Student: What are we starting from, and how does the binder sit? Here is the target, a DUF7336 domain-containing protein: MDVFLLWHVHHAGPDHRDTDGELSWDEADGDDVKILGVYSTEERARERIARARELPGFSDEPDCFLIAASVVDDDQWTEGFVTVTD

And here is the starting design, a 93-residue minibinder: SELKKQMKAILRKARLNGMISYKQYKLIKDAIMIAYDGDGDIDKSDPKYKIALIYLKQLVEHYEKKGLYKLLGFTLEQIKALRDAVQALLDAQ

Predicted complex (target, then binder):
Amino acid sequence: MDVFLLWHVHHAGPDHRDTDGELSWDEADGDDVKILGVYSTEERARERIARARELPGFSDEPDCFLIAASVVDDDQWTEGFVTVTD
Amino acid sequence: SELKKQMKAILRKARLNGMISYKQYKLIKDAIMIAYDGDGDIDKSDPKYKIALIYLKQLVEHYEKKGLYKLLGFTLEQIKALRDAVQALLDAQ
Repeated sequence: MDVFLLWHVHHAGPDHRDTDGELSWDEADGDDVKILGVYSTEERARERIARARELPGFSDEPDCFLIAASVVDDDQWTEGFVTVTD
Repeated sequence: SELKKQMKAILRKARLNGMISYKQYKLIKDAIMIAYDGDGDIDKSDPKYKIALIYLKQLVEHYEKKGLYKLLGFTLEQIKALRDAVQALLDAQ
């Protein structure tokens, strides 16, 4: 079952998009990343965007939402991972 | 380039799904910018660049293995091309 995580980025600075036009952020620059919810459909996530855009904070950056699809009960990193350290 | 955009899409979605830490996200992001734009906080001689490419390879291979590329609207041919592109970047180091 697919689920849809809805995020918003509130940027500290004026540059919200990279040179390719894609939303970009860096928490080290003071950008504030929030999850707004987990939705059963992309349509429900977009309906939440429409409501959220009118709220304080979100209305400052009404185009800075991101939807990420994920799968319920689907294990990730089932073989582990490698970390390269000193 | 189309490869650059697709790598960034995987990177952004992986971060938003909690699949990678902010540390890995930042390191990989900088490496993509170095590889395709010649611009970033480090250069190709920095060991962190090769380390970032190893993490990017691991992430792309994970997306291929788990079929996660489909959630991004990528074909199997596209994810394989991304895997090969990352390997080519590593082989150049």

Tutor: Every structure and binding outcome here is a computational prediction, not a measurement. The binder's helices 1 and 2 face an acidic stretch of the target, from D18 to E27, with lysines and arginines. Binder L16 nestles among target W7, W25, L66 and A68, while helix 3 follows the target's C-terminal loop past W77, F81 and V84.

Student: The first trial is Y55F, in helix 3. What happens?

Tutor: Predicted affinity decreases. The tyrosine rests against target T83 and hydrogen-bonds to the backbone of V84. Phenylalanine lacks the hydroxyl, which may matter, but its modelled placement is too uncertain to describe new contacts. The starting sequence remains the working design.

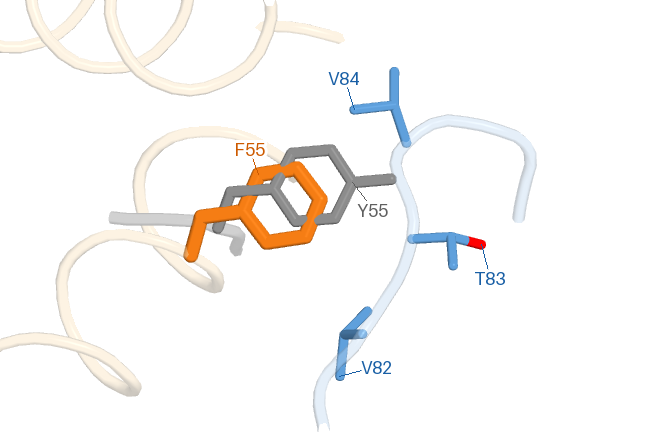
Y55F beside target V82, T83 and V84, with the old side chain gray, the new one orange and target residues blue. Only one of the repeated predictions is pictured each time, with dashes for its possible hydrogen bonds; some don't hold up in repeat predictions, and the text doesn't count them.

Student: What about R12K, in helix 1?

Tutor: Predicted binding is improved. Arginine lies against target E22 and W25, forming a salt bridge with E22. Lysine keeps the W25 contact and hydrogen-bonds to the backbone of target L23, so its compact charged tip may suit this loop. R12K joins the working design.

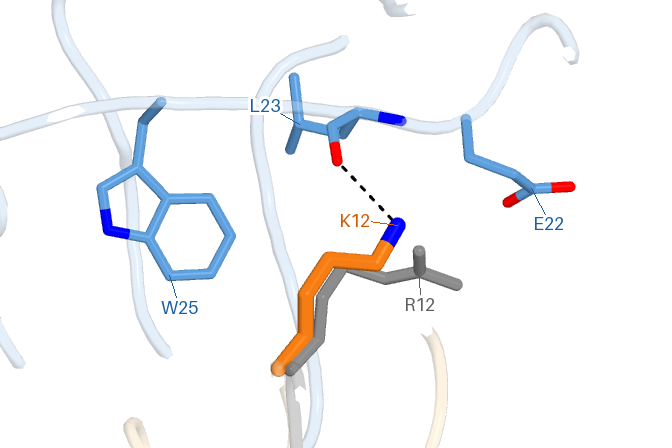
R12K beside target E22, L23 and W25.

Student: And K13N, next door?

Tutor: That brings a large predicted gain, and it is kept. Lysine touches target A68 and bonds to the backbone of I67. Asparagine bonds to the backbone of target A69 instead, and binder N17 gains a hydrogen bond to target S70. A short amide plausibly fits this strand better than a long, flexible side chain.

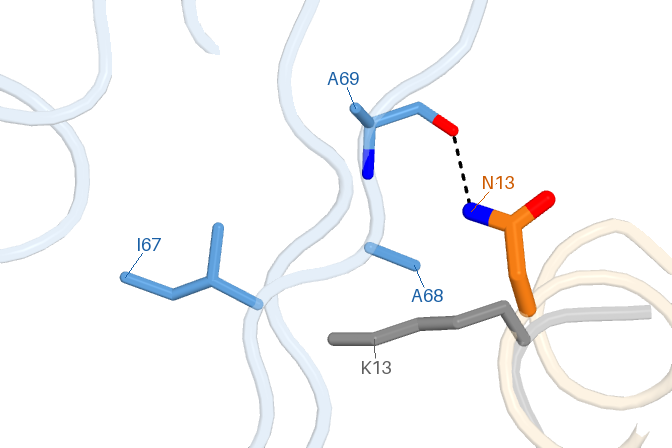
K13N beside target I67, A68 and A69.

Student: What does N17A do, a turn further along?

Tutor: Predicted binding is essentially unchanged. Asparagine hydrogen-bonds to target S70 and the A69 backbone, whereas alanine only grazes that strand. Other packing contacts come and go, so those bonds appear dispensable or compensated. The working design keeps N17.

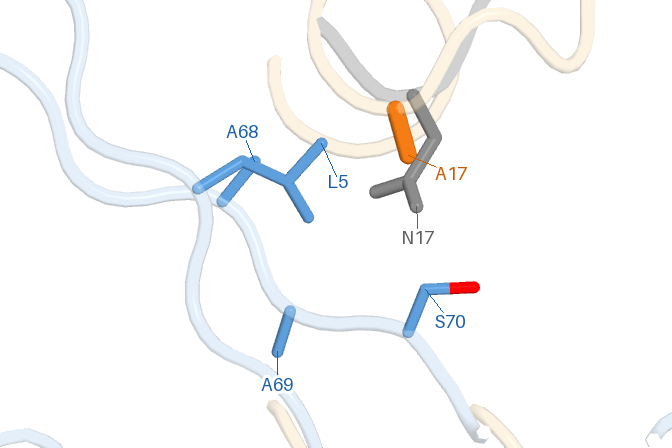
N17A beside target L5, A68, A69 and S70.

Student: How does I51W fare in helix 3?

Tutor: Predicted affinity stays about level, so I51 remains. Both side chains touch target V84, and tryptophan also reaches D86. Meanwhile, binder K29 loses its hydrogen bonds to target S24 and W25, and binder D37 approaches the like-charged target D20. These effects may cancel.

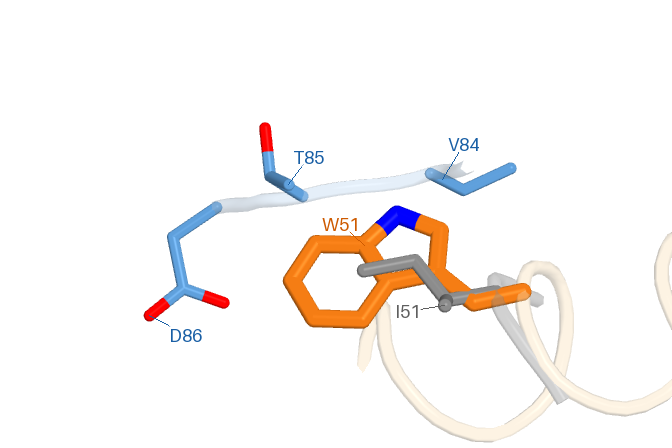
I51W beside target V84, T85 and D86.

Student: What if K12R puts the arginine back?

Tutor: There is no clear predicted gain or loss, and K12 stays. In the working design, lysine now has both a salt bridge to target E22 and the bond to the L23 backbone. Arginine makes both too, while touching target L66 instead of W25. Lysine's earlier advantage may therefore depend on the surrounding sequence.

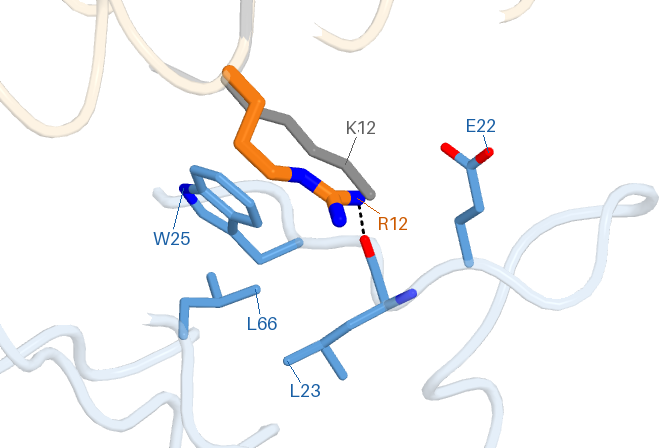
K12R beside target E22, L23, W25 and L66.

Student: What comes of L71K, in helix 4?

Tutor: Predicted affinity decreases sharply. Leucine lies across target A69, S70 and V71. Lysine gives up those contacts for a salt bridge with target D2. The charge pair apparently cannot replace nonpolar packing on this strand, so L71 is retained.

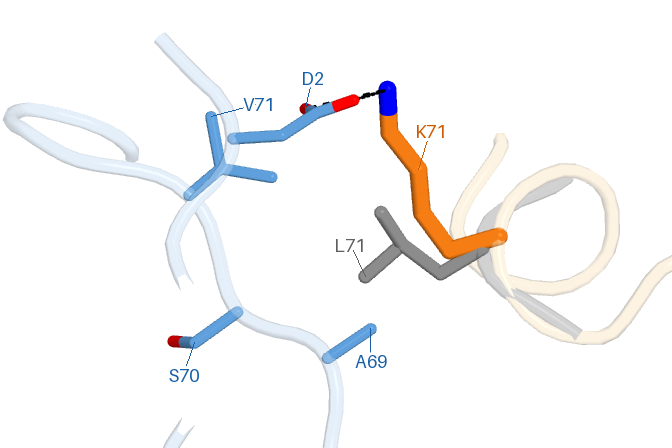
L71K beside target D2, A69, S70 and V71.

Student: Back in helix 1, what about N17L?

Tutor: Predicted binding is about the same. Leucine trades asparagine's hydrogen bonds for packing against target L5, A68 and S70, with some contacts rearranged elsewhere. The site seems to tolerate a nonpolar side chain, but the change is not adopted.

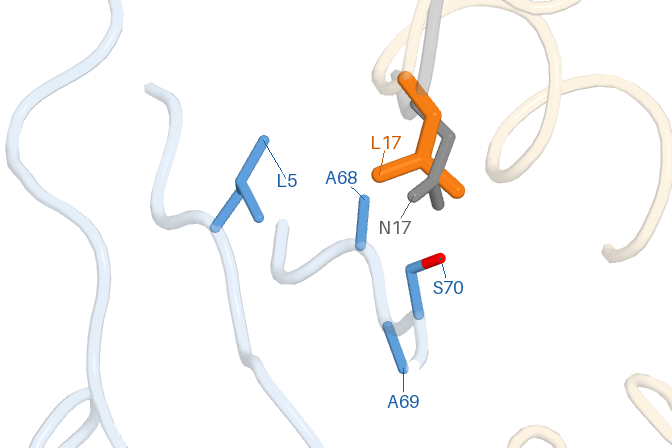
N17L beside target L5, A68, A69 and S70.

Student: And Y22S, in helix 2?

Tutor: This design is predicted to bind more tightly, and it becomes the working design. Tyrosine spreads over target D26, E27 and A28, hydrogen-bonding to D26 and the A28 backbone. Serine simply touches E27, and binder Y55 loses contact with target T83. A smaller side chain might ease crowding, but the contacts alone do not explain the gain.

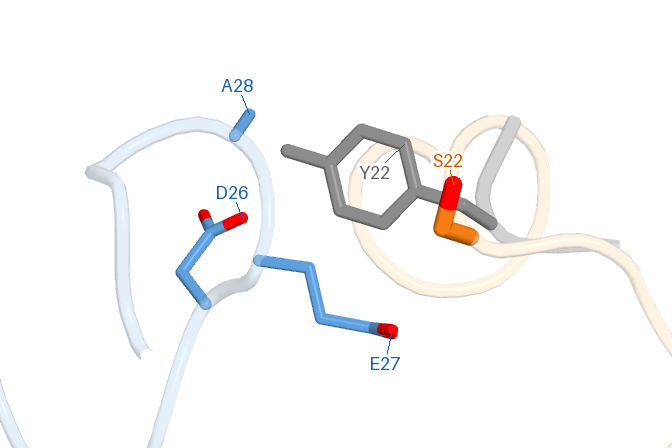
Y22S beside target D26, E27 and A28.

Student: Does the neighbouring change K23H matter?

Tutor: It leaves predicted affinity roughly where it is. Neither lysine nor histidine makes a lasting contact with the target, which fits a position outside the interface. K23 stays.

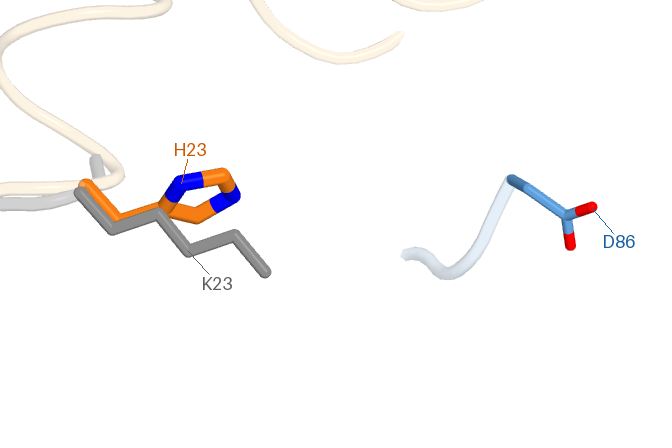
K23H with target D86.

Student: How does the trial of N17M turn out?

Tutor: Predicted binding is reduced, so N17 is kept. Methionine touches target S70 without making asparagine's hydrogen bonds. Alanine and leucine also lack those bonds at no clear cost, however, so their absence cannot by itself explain this result.

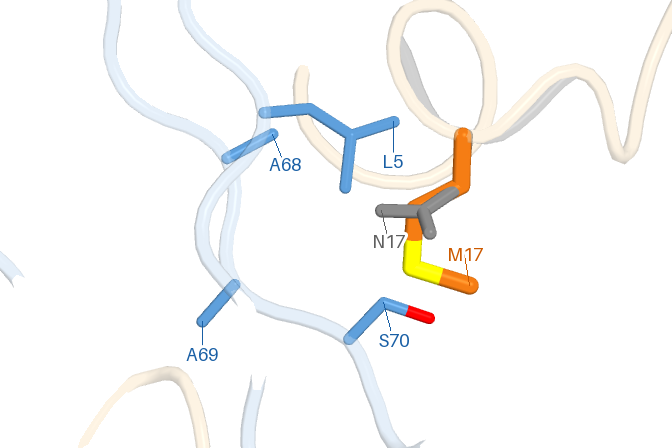
N17M beside target L5, A68, A69 and S70.

Student: What about M19F, in the loop after helix 1?

Tutor: Predicted binding is effectively unchanged, and M19 remains. Both residues lean on target Q76 and use their backbone to hydrogen-bond to target W77. Such a bond needs no particular side chain, which may explain the tolerance.

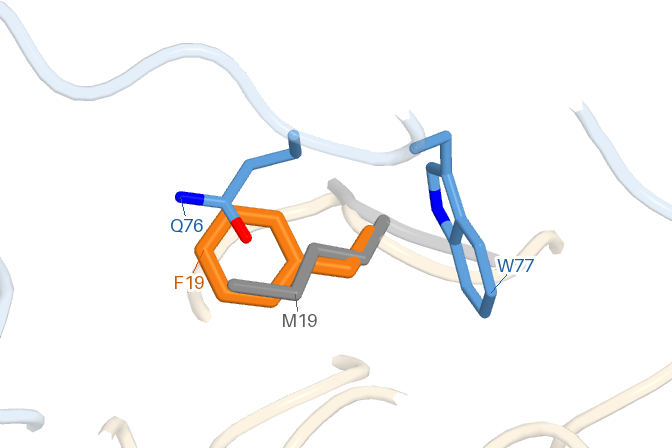
M19F beside target Q76 and W77.

Student: What happens with N13I, in helix 1?

Tutor: It gives a predicted loss. Isoleucine touches target A68 but cannot make asparagine's hydrogen bond to the A69 backbone. Binder K26 also loses its salt bridge to target D26, and binder Y55 its packing against target V84. Both lysine and isoleucine miss the A69 bond and fare worse, suggesting that it matters. N13 stays.

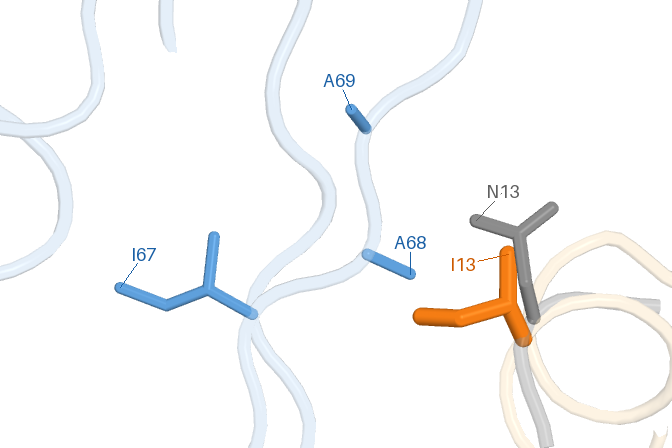
N13I beside target I67, A68 and A69.

Student: And Y25M, in helix 2?

Tutor: Predicted affinity holds about steady. Methionine preserves tyrosine's packing against target W25 but drops the hydrogen bond to its backbone. Packing may be this position's main contribution. The working design keeps Y25.

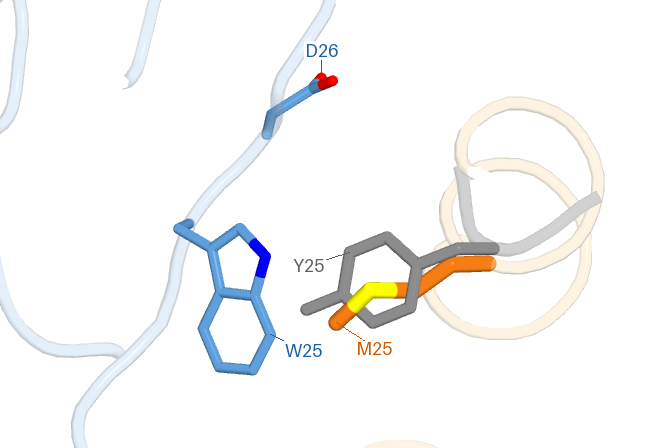
Y25M beside target W25 and D26.

Student: What does R15Y do in helix 1?

Tutor: It is predicted to bind about as tightly, so R15 remains. Tyrosine still lies against target W25 and replaces the salt bridge to target E27 with a hydrogen bond. Binder K12 loses its links to target E22 and L23, while binder K29 gains a salt bridge to target D18, perhaps in partial compensation.

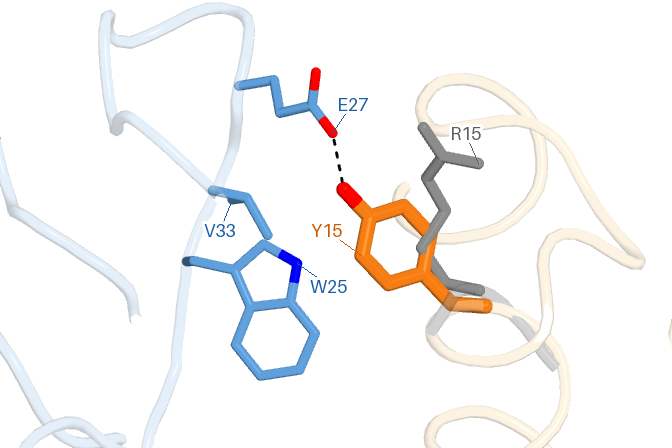
R15Y beside target W25, E27 and V33.

Student: And L16R, beside it?

Tutor: That design is predicted to bind far more weakly, and L16 stays. Arginine keeps the backbone bond to target W7 and the contact with L66, but loses leucine's packing against W7, W25 and A68. It bonds to the backbone of target I67 and pairs with E22, while binder K4 and K8 lose salt bridges. A charged group probably suits this hydrophobic patch poorly, even with new polar partners.

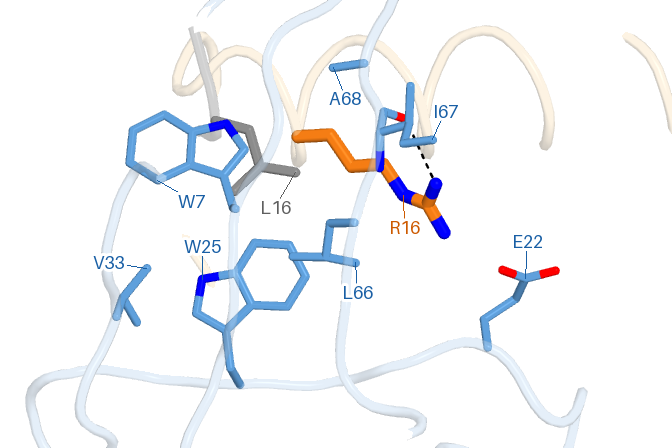
L16R beside target W7, E22, W25, L66, I67 and A68.

Student: Which design comes out best overall?

Tutor: The one carrying R12K, K13N and Y22S. Its predicted binding is greatly improved over the start, and its interface is modelled with confidence. Its sequence is: SELKKQMKAILKNARLNGMISSKQYKLIKDAIMIAYDGDGDIDKSDPKYKIALIYLKQLVEHYEKKGLYKLLGFTLEQIKALRDAVQALLDAQ

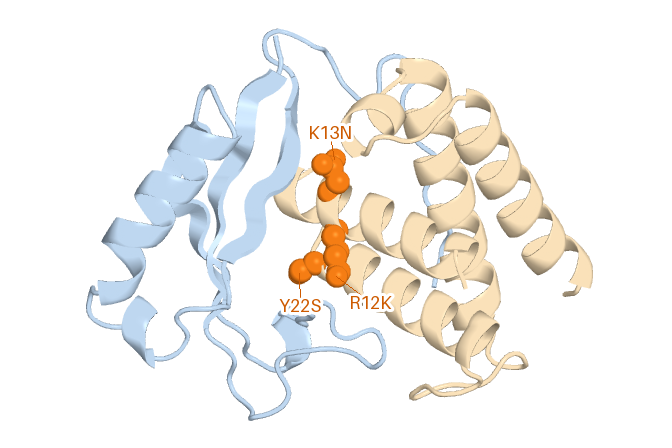
The whole final complex, with the target pale blue, the binder pale orange and the side chains changed by R12K, K13N and Y22S as orange spheres.

Student: So what does this target want from a binder?

Tutor: The predictions favor nonpolar packing from binder L16, against target W7, W25, L66 and A68, and from binder L71, against the target strand from A69 to V71. They also favor asparagine at binder position 13, reaching the target's A69 backbone, serine over tyrosine at 22, and tyrosine over phenylalanine at 55.

Around these, positive side chains meet the target's acidic stretch, with lysine or arginine serving at binder position 12. Binder Q58, L59 and H62 cover target W77, though no trial tests them. Binder positions 15, 19, 23, 25 and 51 tolerate the one change tried at each, and 17 accepts alanine or leucine.

The predictions argue against isoleucine or lysine at 13, methionine at 17 and, above all, a positive charge in place of L16 or L71. In both of those leucine trials a new salt bridge forms, yet predicted affinity falls steeply.